# Nanobody design against bacterial ribosome-binding factor A

Target, ribosome-binding factor A: MVTERILRVNQLLKKELSSILSREIVFPDNCLVSISRAEATPNLQQARIYITVFPADKKQEVIASLQRRVYNIQQQLNKRLKMRPVPRIEIRADEGELKAQRIREILDSL

Starting nanobody, numbered sequentially along the chain: QVQLQESGGGLVQAGGSLRLTCALSERTFSINAVGWFRQPPGKEREFVASLSWNSGTPHYTDSVKGRFTISRDNAENTLYLQMNSLKTEDTAVYYCAASNYFAYSNAKLYQYWGQGTQVTVSS

Co-folded model of the target and the binder:
Amino acid sequence: MVTERILRVNQLLKKELSSILSREIVFPDNCLVSISRAEATPNLQQARIYITVFPADKKQEVIASLQRRVYNIQQQLNKRLKMRPVPRIEIRADEGELKAQRIREILDSL
Amino acid sequence: QVQLQESGGGLVQAGGSLRLTCALSERTFSINAVGWFRQPPGKEREFVASLSWNSGTPHYTDSVKGRFTISRDNAENTLYLQMNSLKTEDTAVYYCAASNYFAYSNAKLYQYWGQGTQVTVSS
């Protein structure tokens, strides 16, 4: 069961990490990248951060780039959050789906 | 679905100022980037300024740095473009745009667009 505290932490993590990534990371301009969700553990020691990337053949490149920077991203997160502990983040690809036709239309326009 | 509506365009003398406003629908959840683009007469649409939705970090094309300021009102879901020291070269239709994804100067990464507002700068 996910408590209201965990839901608030997940929302906070998504918001603060979106701010950090938009300031610190330059993503390739030929792919769509966003943070889709954050999932903290109940004890708040860890959190998985799911990243949406399209097209799929760009997914591993973007995820690997974020993973190489995870220490610095974590340090920025630690400075921004007042909560203790600050969850240790783990970057993961979000394997969720958008409608294929809409994704194709966006990517074809790139 | 996100809807955008620009206002504040018009005719102004060179050296003057205008403030453009873009109202975003209250269904703006999951927006990561917003921006202003312009289309001068007979030219392709070009980047003016962008703002990271959550951090407030702005980016500007070189020709408007120091003259234009992009900002947002956190309470009103409103994006602004303050345009000072206007030049005849700033004459264009100005569009606000929003993206669900991280985006900067590439218009193709923005999914939601307003109808545009005309800015005309006379000498």
């Amino acid at each position: 069961m996910v408590t209201e505290r965990i839901l608030r932490v997940n929302q906070l993590l998504k918001k603060e990490l979106s701010s950090i990534l938009s300031r610190e990371i330059v993503f390739p301009d030929n792919c769509l990248v966003s943070i889709s969700r954050a999932e903290a553990t109940p004890n708040l020691q860890q959190a998985r951060i799911y990243i949406t990337v399209f097209p799929a053949d760009k997914k591993q490149e973007v995820i690997a780039s974020l993973q190489r920077r995870v220490y610095n991203i974590q340090q920025q997160l630690n400075k921004r959050l007042k909560m203790r502990p600050v969850p240790r983040i783990e970057i993961r690809a979000d394997e969720g789906e958008l409608k294929a036709q809409r994704i194709r239309e966006i990517l074809d326009s790139l | 679905q996100v809807q955008l509506q620009e206002s504040g365009g018009g005719l102004v003398q060179a050296g003057g100022s205008l403030r453009l406003t873009c109202a975003l629908s209250e269904r703006t959840f999951s927006i990561n980037a917003v921006g202003w683009f312009r289309q001068p007469p007979g030219k392709e649409r070009e980047f003016v300024a962008s703002l990271s939705w959550n951090s407030g970090t702005p980016h500007y094309t070189d020709s408007v740095k120091g003259r234009f300021t992009i900002s947002r009102d956190n309470a009103e879901n409103t994006l602004y473009l303050q345009m000072n020291s206007l030049k005849t070269e700033d004459t264009a239709v100005y569009y606000c745009a929003a993206s669900n994804y991280f985006a900067y100067s590439n218009a193709k990464l923005y999914q939601y667009w307003g109808q545009g507002t005309q800015v005309t700068v006379s000498s």

All structures and outcomes described here came from computation, and none was measured in an experiment.

## 1. F102N

With F102N in CDR3, the nanobody was predicted to bind far worse than the starting design, the initial reference. Binder Phe102 had rested against target Ser18, Leu21, Ser22, Phe27, Val33 and Ser34, with a backbone-to-backbone hydrogen bond to Val33. Asparagine left no reliable binding pose, probably because a small polar amide could not fill this partly hydrophobic site.

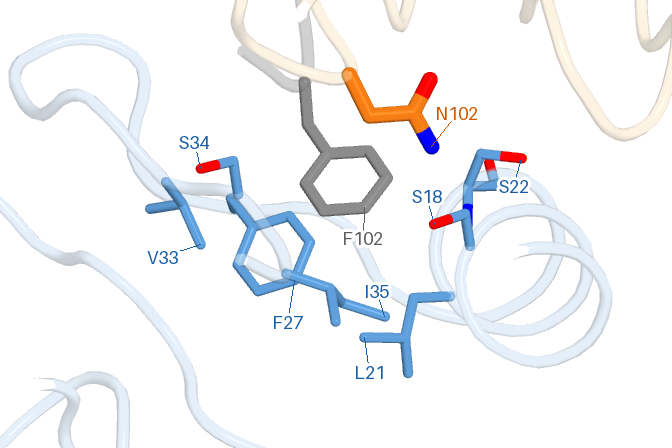
F102N overlaid on the reference pose near target Leu21, Phe27 and Val33, with the old side chain gray, the new one orange and target residues blue. Throughout, dashed lines are the polar contacts of just the one model drawn; some don't hold up in repeat predictions, and the text doesn't count them.

## 2. P58T

The CDR2 substitution P58T was predicted to bind worse. Neither proline nor threonine made steady contact with the target. Elsewhere, binder Phe102 reached target Ile35, while binder Asn54 lost its contact with target Ser19. Removing the rigid proline may have shifted CDR2 indirectly.

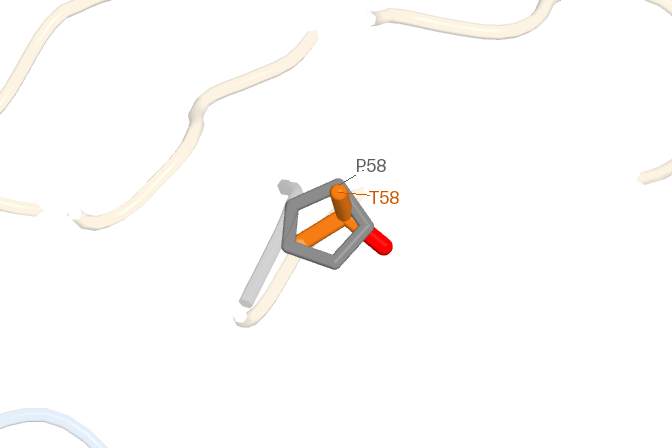
P58T, with no target residue near enough to be drawn.

## 3. N54D/F102R/L109H

This candidate combined N54D/F102R/L109H and was predicted to bind far worse, with no dependable pose. In the reference, binder Asn54 lay against target Ser19, and binder Leu109 against target Asp29 and Leu110. Putting a charge into the hydrophobic site of binder Phe102 was a plausible cause, but the three effects could not be separated.

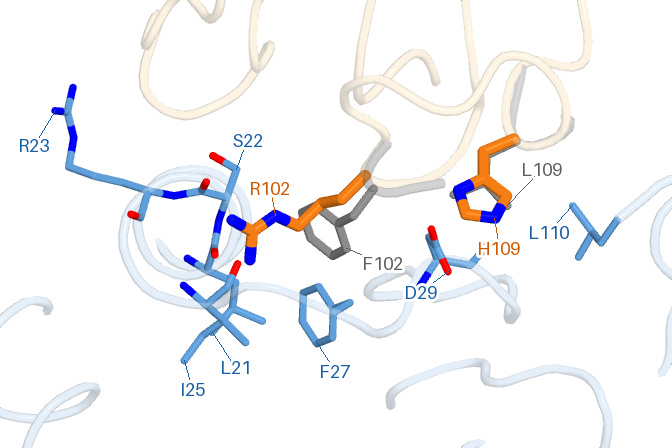
F102R and L109H overlaid on the reference pose near target Leu21, Phe27, Asp29 and Leu110.

## 4. F102L

Predicted binding was far worse with F102L. Although leucine kept binder position 102 hydrophobic, the complex could no longer be modelled with confidence. The site between target Ser22, Phe27 and Val33 apparently needed the size and flat face of an aromatic ring as well.

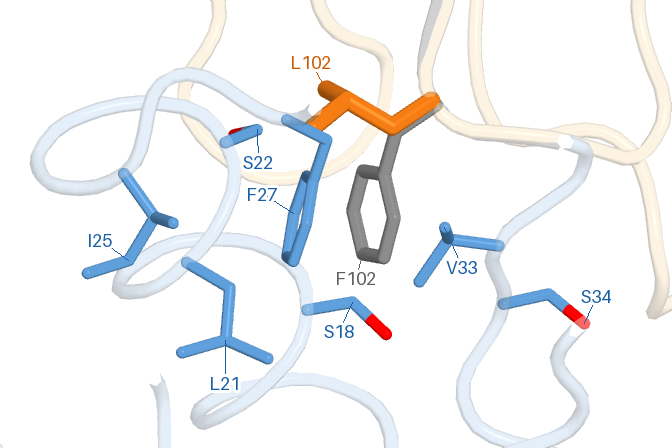
F102L overlaid on the reference pose near target Leu21, Ser22, Phe27 and Val33.

## 5. S55D/T57Q/Y104H

The S55D/T57Q/Y104H candidate was predicted to bind far worse. In the reference, binder Ser55 and Thr57 had hydrogen-bonded to Ser22 and Arg23 of the target helix, and binder Tyr104 to the backbone of target Ile25. The replacements could all form hydrogen bonds, though with different reach and geometry. No trustworthy pose emerged, and no single substitution could be blamed.

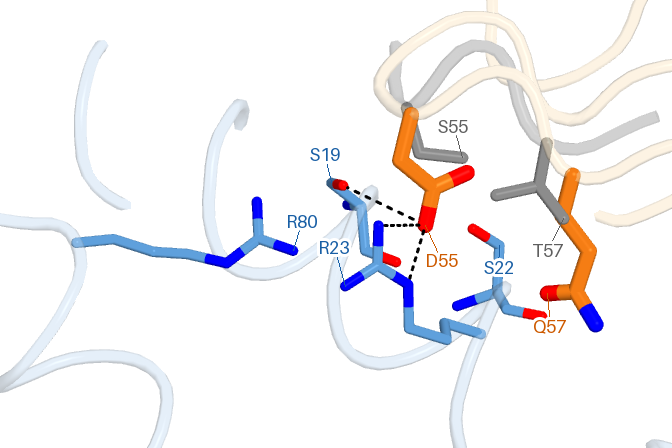
S55D and T57Q near target Ser19, Ser22 and Arg23.

## 6. Y101F

Y101F, which removed only a hydroxyl from CDR3, was predicted to bind worse. Binder Tyr101 had lain along the target strand at Leu32, Val33 and Ser34. Phenylalanine kept the contacts with Leu32 and Val33 but lost Ser34, suggesting that the hydroxyl helped extend or position the side chain along the strand.

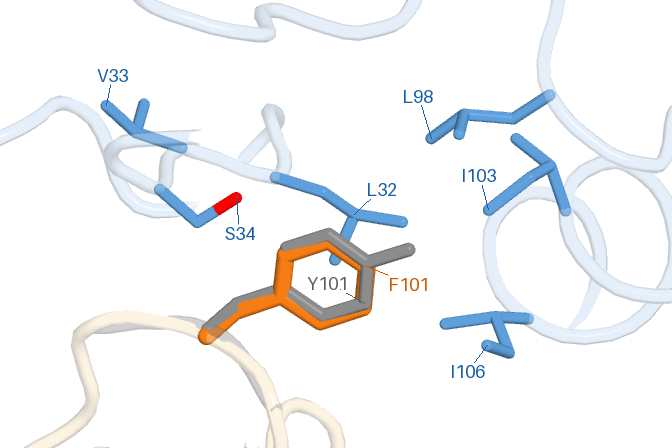
Y101F near target Leu32, Val33 and Ser34.

## 7. F102G

Replacing the binder's ring with glycine in F102G gave a candidate predicted to bind far worse. No reliable pose remained. Glycine could in principle still make the backbone hydrogen bond to target Val33, so that bond probably depended on the side chain anchoring the loop.

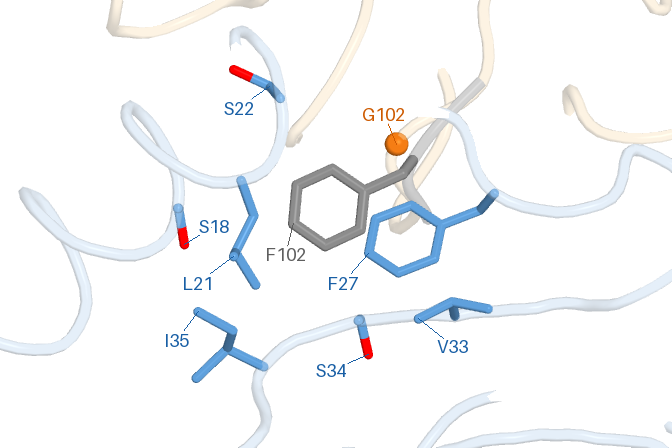
F102G overlaid on the reference pose near target Leu21, Phe27 and Val33.

## 8. F102Y

F102Y was predicted to bind worse. Tyrosine preserved the pose, the backbone bond to target Val33 and the contacts with target Ser22, Phe27, Val33 and Ser34, but lost Ser18 and Leu21. CDR3 adjusted around it: binder Tyr104 met target Asp29, binder Ser105 hydrogen-bonded to the same residue, and binder Leu109 exchanged target Leu110 for Leu32. An aromatic ring seemed enough to hold the pose, while the added hydroxyl may have kept it from seating fully.

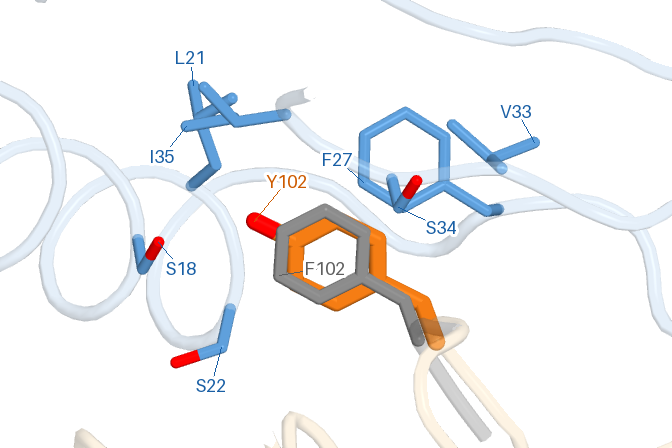
F102Y near target Ser18, Leu21, Ser22, Phe27 and Val33.

## 9. S55T

In CDR2, S55T was predicted to bind far worse. Binder Ser55 had sat against target Ser19 and hydrogen-bonded to Ser22. Threonine retained a hydroxyl, yet yielded no convincing pose. Its branch next to the backbone may have crowded the helix or strained the CDR2 turn, although no contact confirmed this.

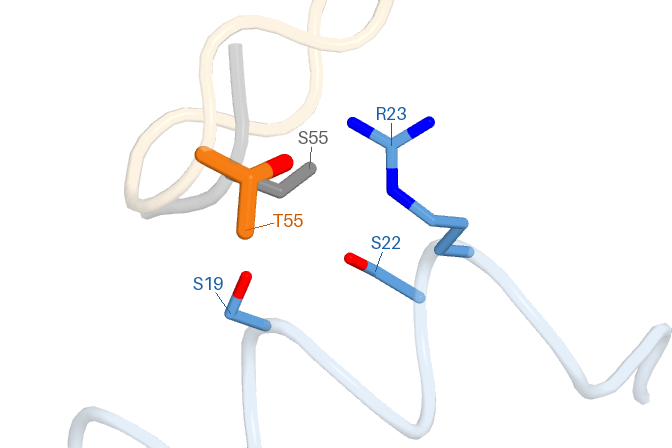
S55T overlaid on the reference pose near target Ser19, Ser22 and Arg23.

## 10. L109G

The candidate carrying L109G in CDR3 was predicted to bind far worse. Binder Leu109 had nestled against target Asp29 and Leu110, whereas glycine only grazed target Leu32. The loss of a nonpolar side chain, perhaps with added loop flexibility, likely left this end of the interface poorly supported.

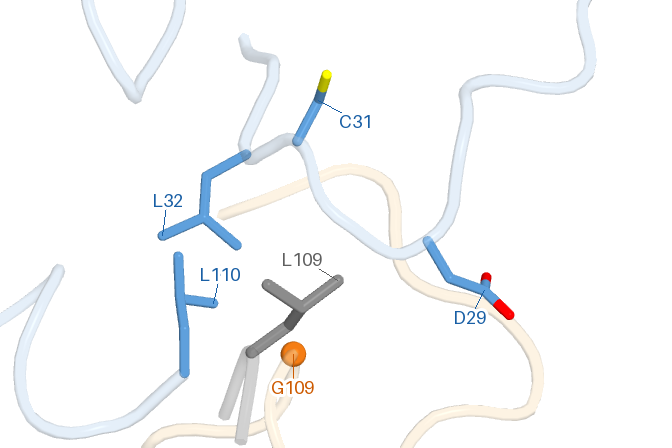
L109G near target Asp29, Leu32 and Leu110.

## 11. Y101L

For Y101L, the prediction was worse binding. Leucine kept the contact with target Leu32 but did not reach Val33 or Ser34. Binder Ser55 also lost its hydrogen bond to target Ser22, and binder Leu109 left target Leu110. New contacts from binder Phe102 to target Ile35, and from binder Tyr104 and Ser105 to target Asp29, did not compensate. As with phenylalanine, reduced coverage of the strand was a likely cost.

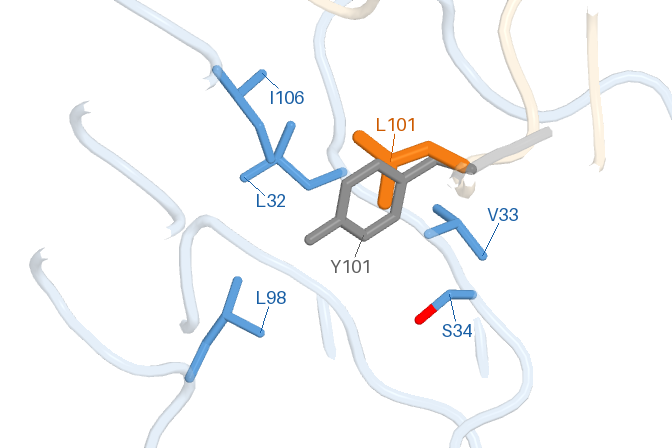
Y101L near target Leu32, Val33 and Ser34.

## 12. L109Y

L109Y was predicted to bind far worse and left the pose uncertain. Tyrosine was probably too long or rigid for the space that binder Leu109 had occupied beside target Asp29 and Leu110. Together with the glycine result, this pointed to a preference for a medium-sized aliphatic side chain.

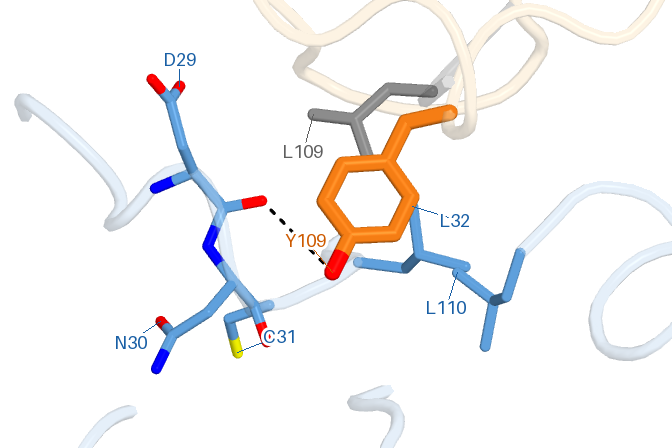
L109Y near target Asp29, Cys31, Leu32 and Leu110.

## 13. Y101D

With Y101D, the nanobody was predicted to bind far worse. Phenylalanine and leucine had preserved a pose, but aspartate did not. It gave up the broad surface of binder Tyr101 and placed a charge beside target Leu32 and Val33, where shedding water would probably be costly.

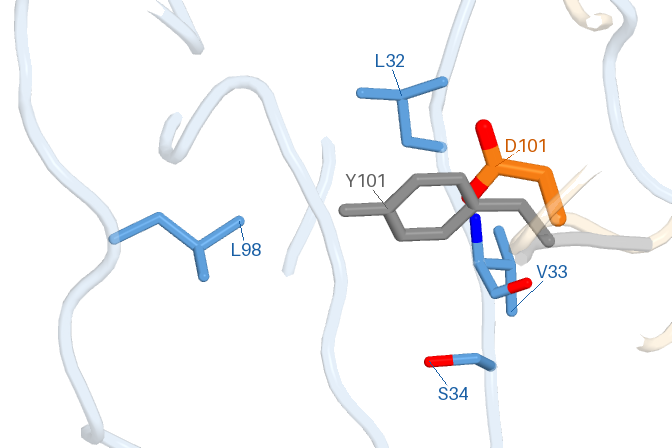
Y101D overlaid on the reference pose near target Leu32, Val33 and Ser34.

## 14. S55D

On its own, S55D was predicted to bind worse. Aspartate stayed against target Ser19 but lost the hydrogen bond to Ser22, and binder Leu109 lost contact with target Leu110. The pose survived, so S55D alone did not account for the collapse in candidate 5. Aspartate was also better tolerated than threonine, suggesting that shape and hydrogen-bond geometry mattered more here than size alone.

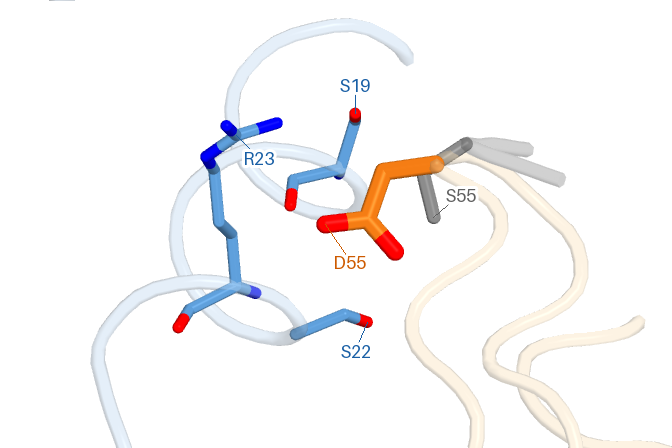
S55D near target Ser19, Ser22 and Arg23.

## 15. T57R

The CDR2 substitution T57R was predicted to bind better and became the new reference. Binder Thr57 had hydrogen-bonded to target Arg23. Arginine instead lay against that residue and hydrogen-bonded to its backbone. Although both residues were positively charged, the long side chain probably added contact surface while offering its donors to a backbone carbonyl near the end of the helix.

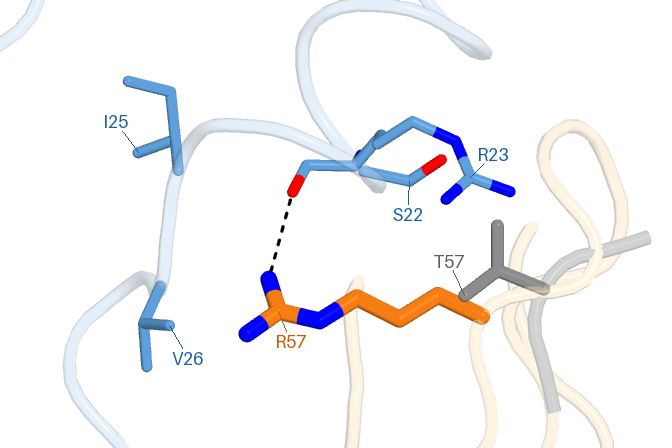
T57R near target Ser22, Arg23, Ile25 and Val26.

## 16. S52Y/P58T/N100R

Added to the T57R reference, S52Y/P58T/N100R was predicted to bind better, and all three substitutions were carried forward. In CDR2, binder Ser52 had only brushed target Ser22, whereas tyrosine rested firmly against it. Binder Thr58 made no steady contact, and Arg100 in CDR3 only skimmed target Ser34, as asparagine had.

Binder Arg57 gained hydrogen bonds to the backbone of target Ser22 and Ile25. Binder Tyr104 lost its own bond to the Ile25 backbone and its contact with target Val26, settling against Asp29 instead. The new ring may have filled a gap and helped orient binder Arg57, but no candidate isolated it. P58T had been unfavorable alone in the starting design, so it may have been helpful here or merely tolerated.

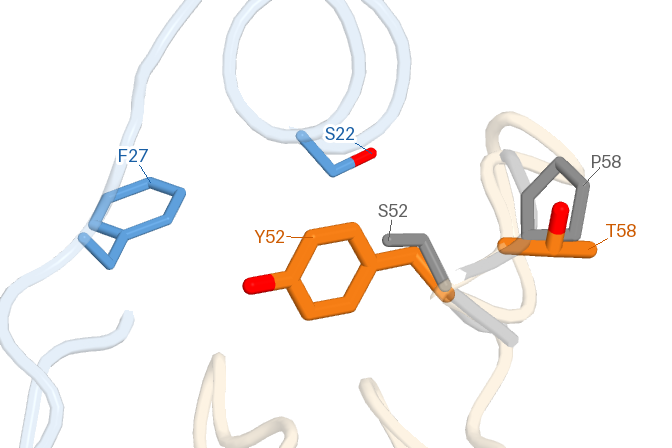
S52Y and P58T, with target Ser22 and Phe27.

## 17. N32L/A103V/Y104I

Against the updated reference, N32L/A103V/Y104I was predicted to bind worse. In CDR1, binder Leu32 pressed against target Ser34, where asparagine had only lightly touched Ser18 and Ser34. Binder Val103 made slight new contact with target Cys31 and Leu32, but binder Ile104 kept little of the tyrosine's contact with target Asp29.

Binder Asn106 also lost its hydrogen bonds to target Asp29, and binder Leu109 shifted from target Asp29 to Asn30. A loosened hold on this loop probably outweighed the added nonpolar contact, though the individual effects were unresolved.

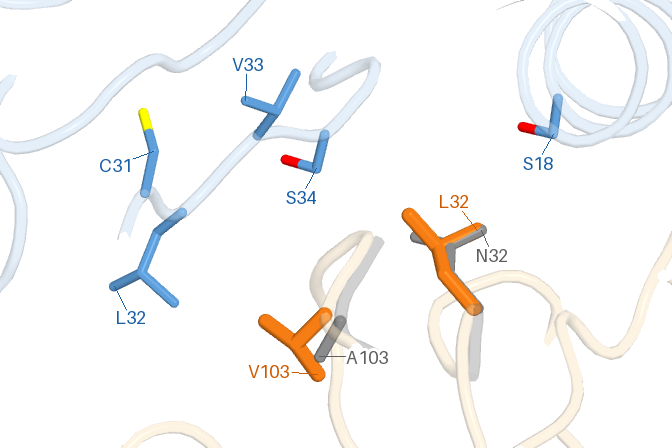
N32L and A103V near target Ser18, Cys31, Leu32 and Ser34.

## 18. S30G/V34A/Y101G

Worse binding was predicted for S30G/V34A/Y101G. Binder positions 30 and 34, in CDR1, had no steady target contact before or after. Binder Gly101 only grazed target Leu32, Val33 and Ser34, which tyrosine had covered. That loss was the most direct explanation, although the CDR1 substitutions could have altered the binder's own structure.

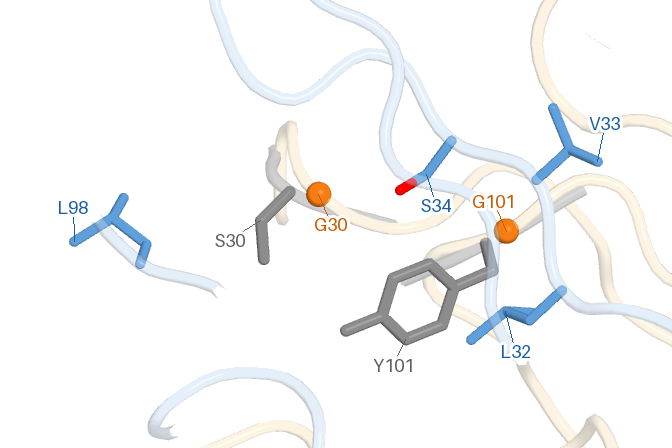
Y101G and S30G, with target Leu32, Val33 and Ser34.

## 19. N32L/A33S/Y101G

The N32L/A33S/Y101G candidate was predicted to bind worse. Binder Leu32 again met target Ser34, position 33 of the binder stayed out of steady contact, and binder Gly101 again made only faint contact with the strand. Binder Phe102 gained target Ile35, while binder Arg57 no longer lay against target Arg23. The gains apparently could not replace the tyrosine, though Y101G was never tested alone.

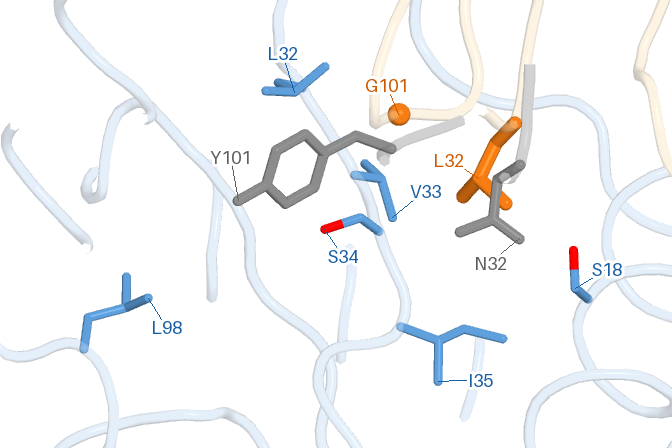
Y101G and N32L near target Ser18, Leu32, Val33 and Ser34.

## Final design

The best design was candidate 16, carrying S52Y/T57R/P58T/N100R. It was predicted to bind far better than the starting nanobody, with a confidently modelled interface.

Final sequence: QVQLQESGGGLVQAGGSLRLTCALSERTFSINAVGWFRQPPGKEREFVASLYWNSGRTHYTDSVKGRFTISRDNAENTLYLQMNSLKTEDTAVYYCAASRYFAYSNAKLYQYWGQGTQVTVSS

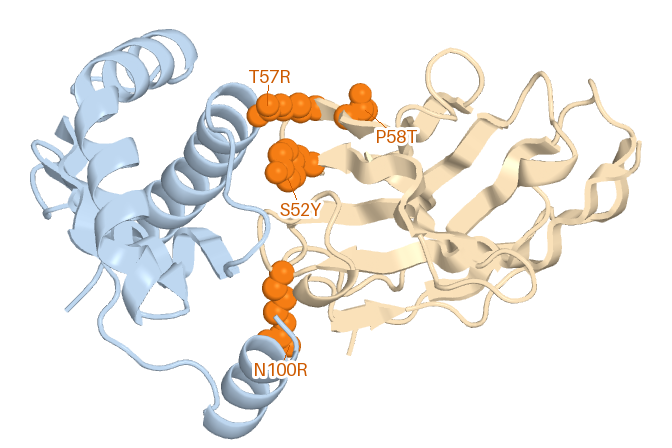
The final complex, with the target pale blue, the binder pale orange and the side chains that differ from the start as orange spheres.

## What this target wants from a binder

The predictions favored an aromatic anchor between the target's helix and strand. Binder Phe102 supplied it, contacting target Ser18, Ser22, Phe27, Val33 and Ser34 and pairing with the Val33 backbone. Next to it, binder Tyr101 covered target Leu32 to Ser34 more fully than any replacement tried.

Along the target helix, the predictions favored a small serine at binder position 55, hydrogen-bonded to target Ser22, and a long donor at 57, where arginine reached the backbone of target Ser22 and Ile25. Binder Asn54 added contact with target Ser18 and Ser19. Tyrosine at binder position 52 fitted against target Ser22, but its benefit was never separated from those of Thr58 and Arg100.

At the target's Asp29 loop, the favored design combined the ring of binder Tyr104, hydrogen bonds from binder Ser105 and Asn106, and the medium-sized aliphatic Leu109, which also reached target Cys31 and Leu32. Binder Lys108 hydrogen-bonded to the backbone of target Ser109, though it was never varied.

The predictions argued most strongly against non-aromatic residues at binder position 102, aspartate at 101, threonine at 55, and glycine or tyrosine at 109. Even adding a hydroxyl at 102 or removing one at 101 carried a cost. They favored keeping these CDR3 residues intact while extending CDR2's contact with the end of the target helix.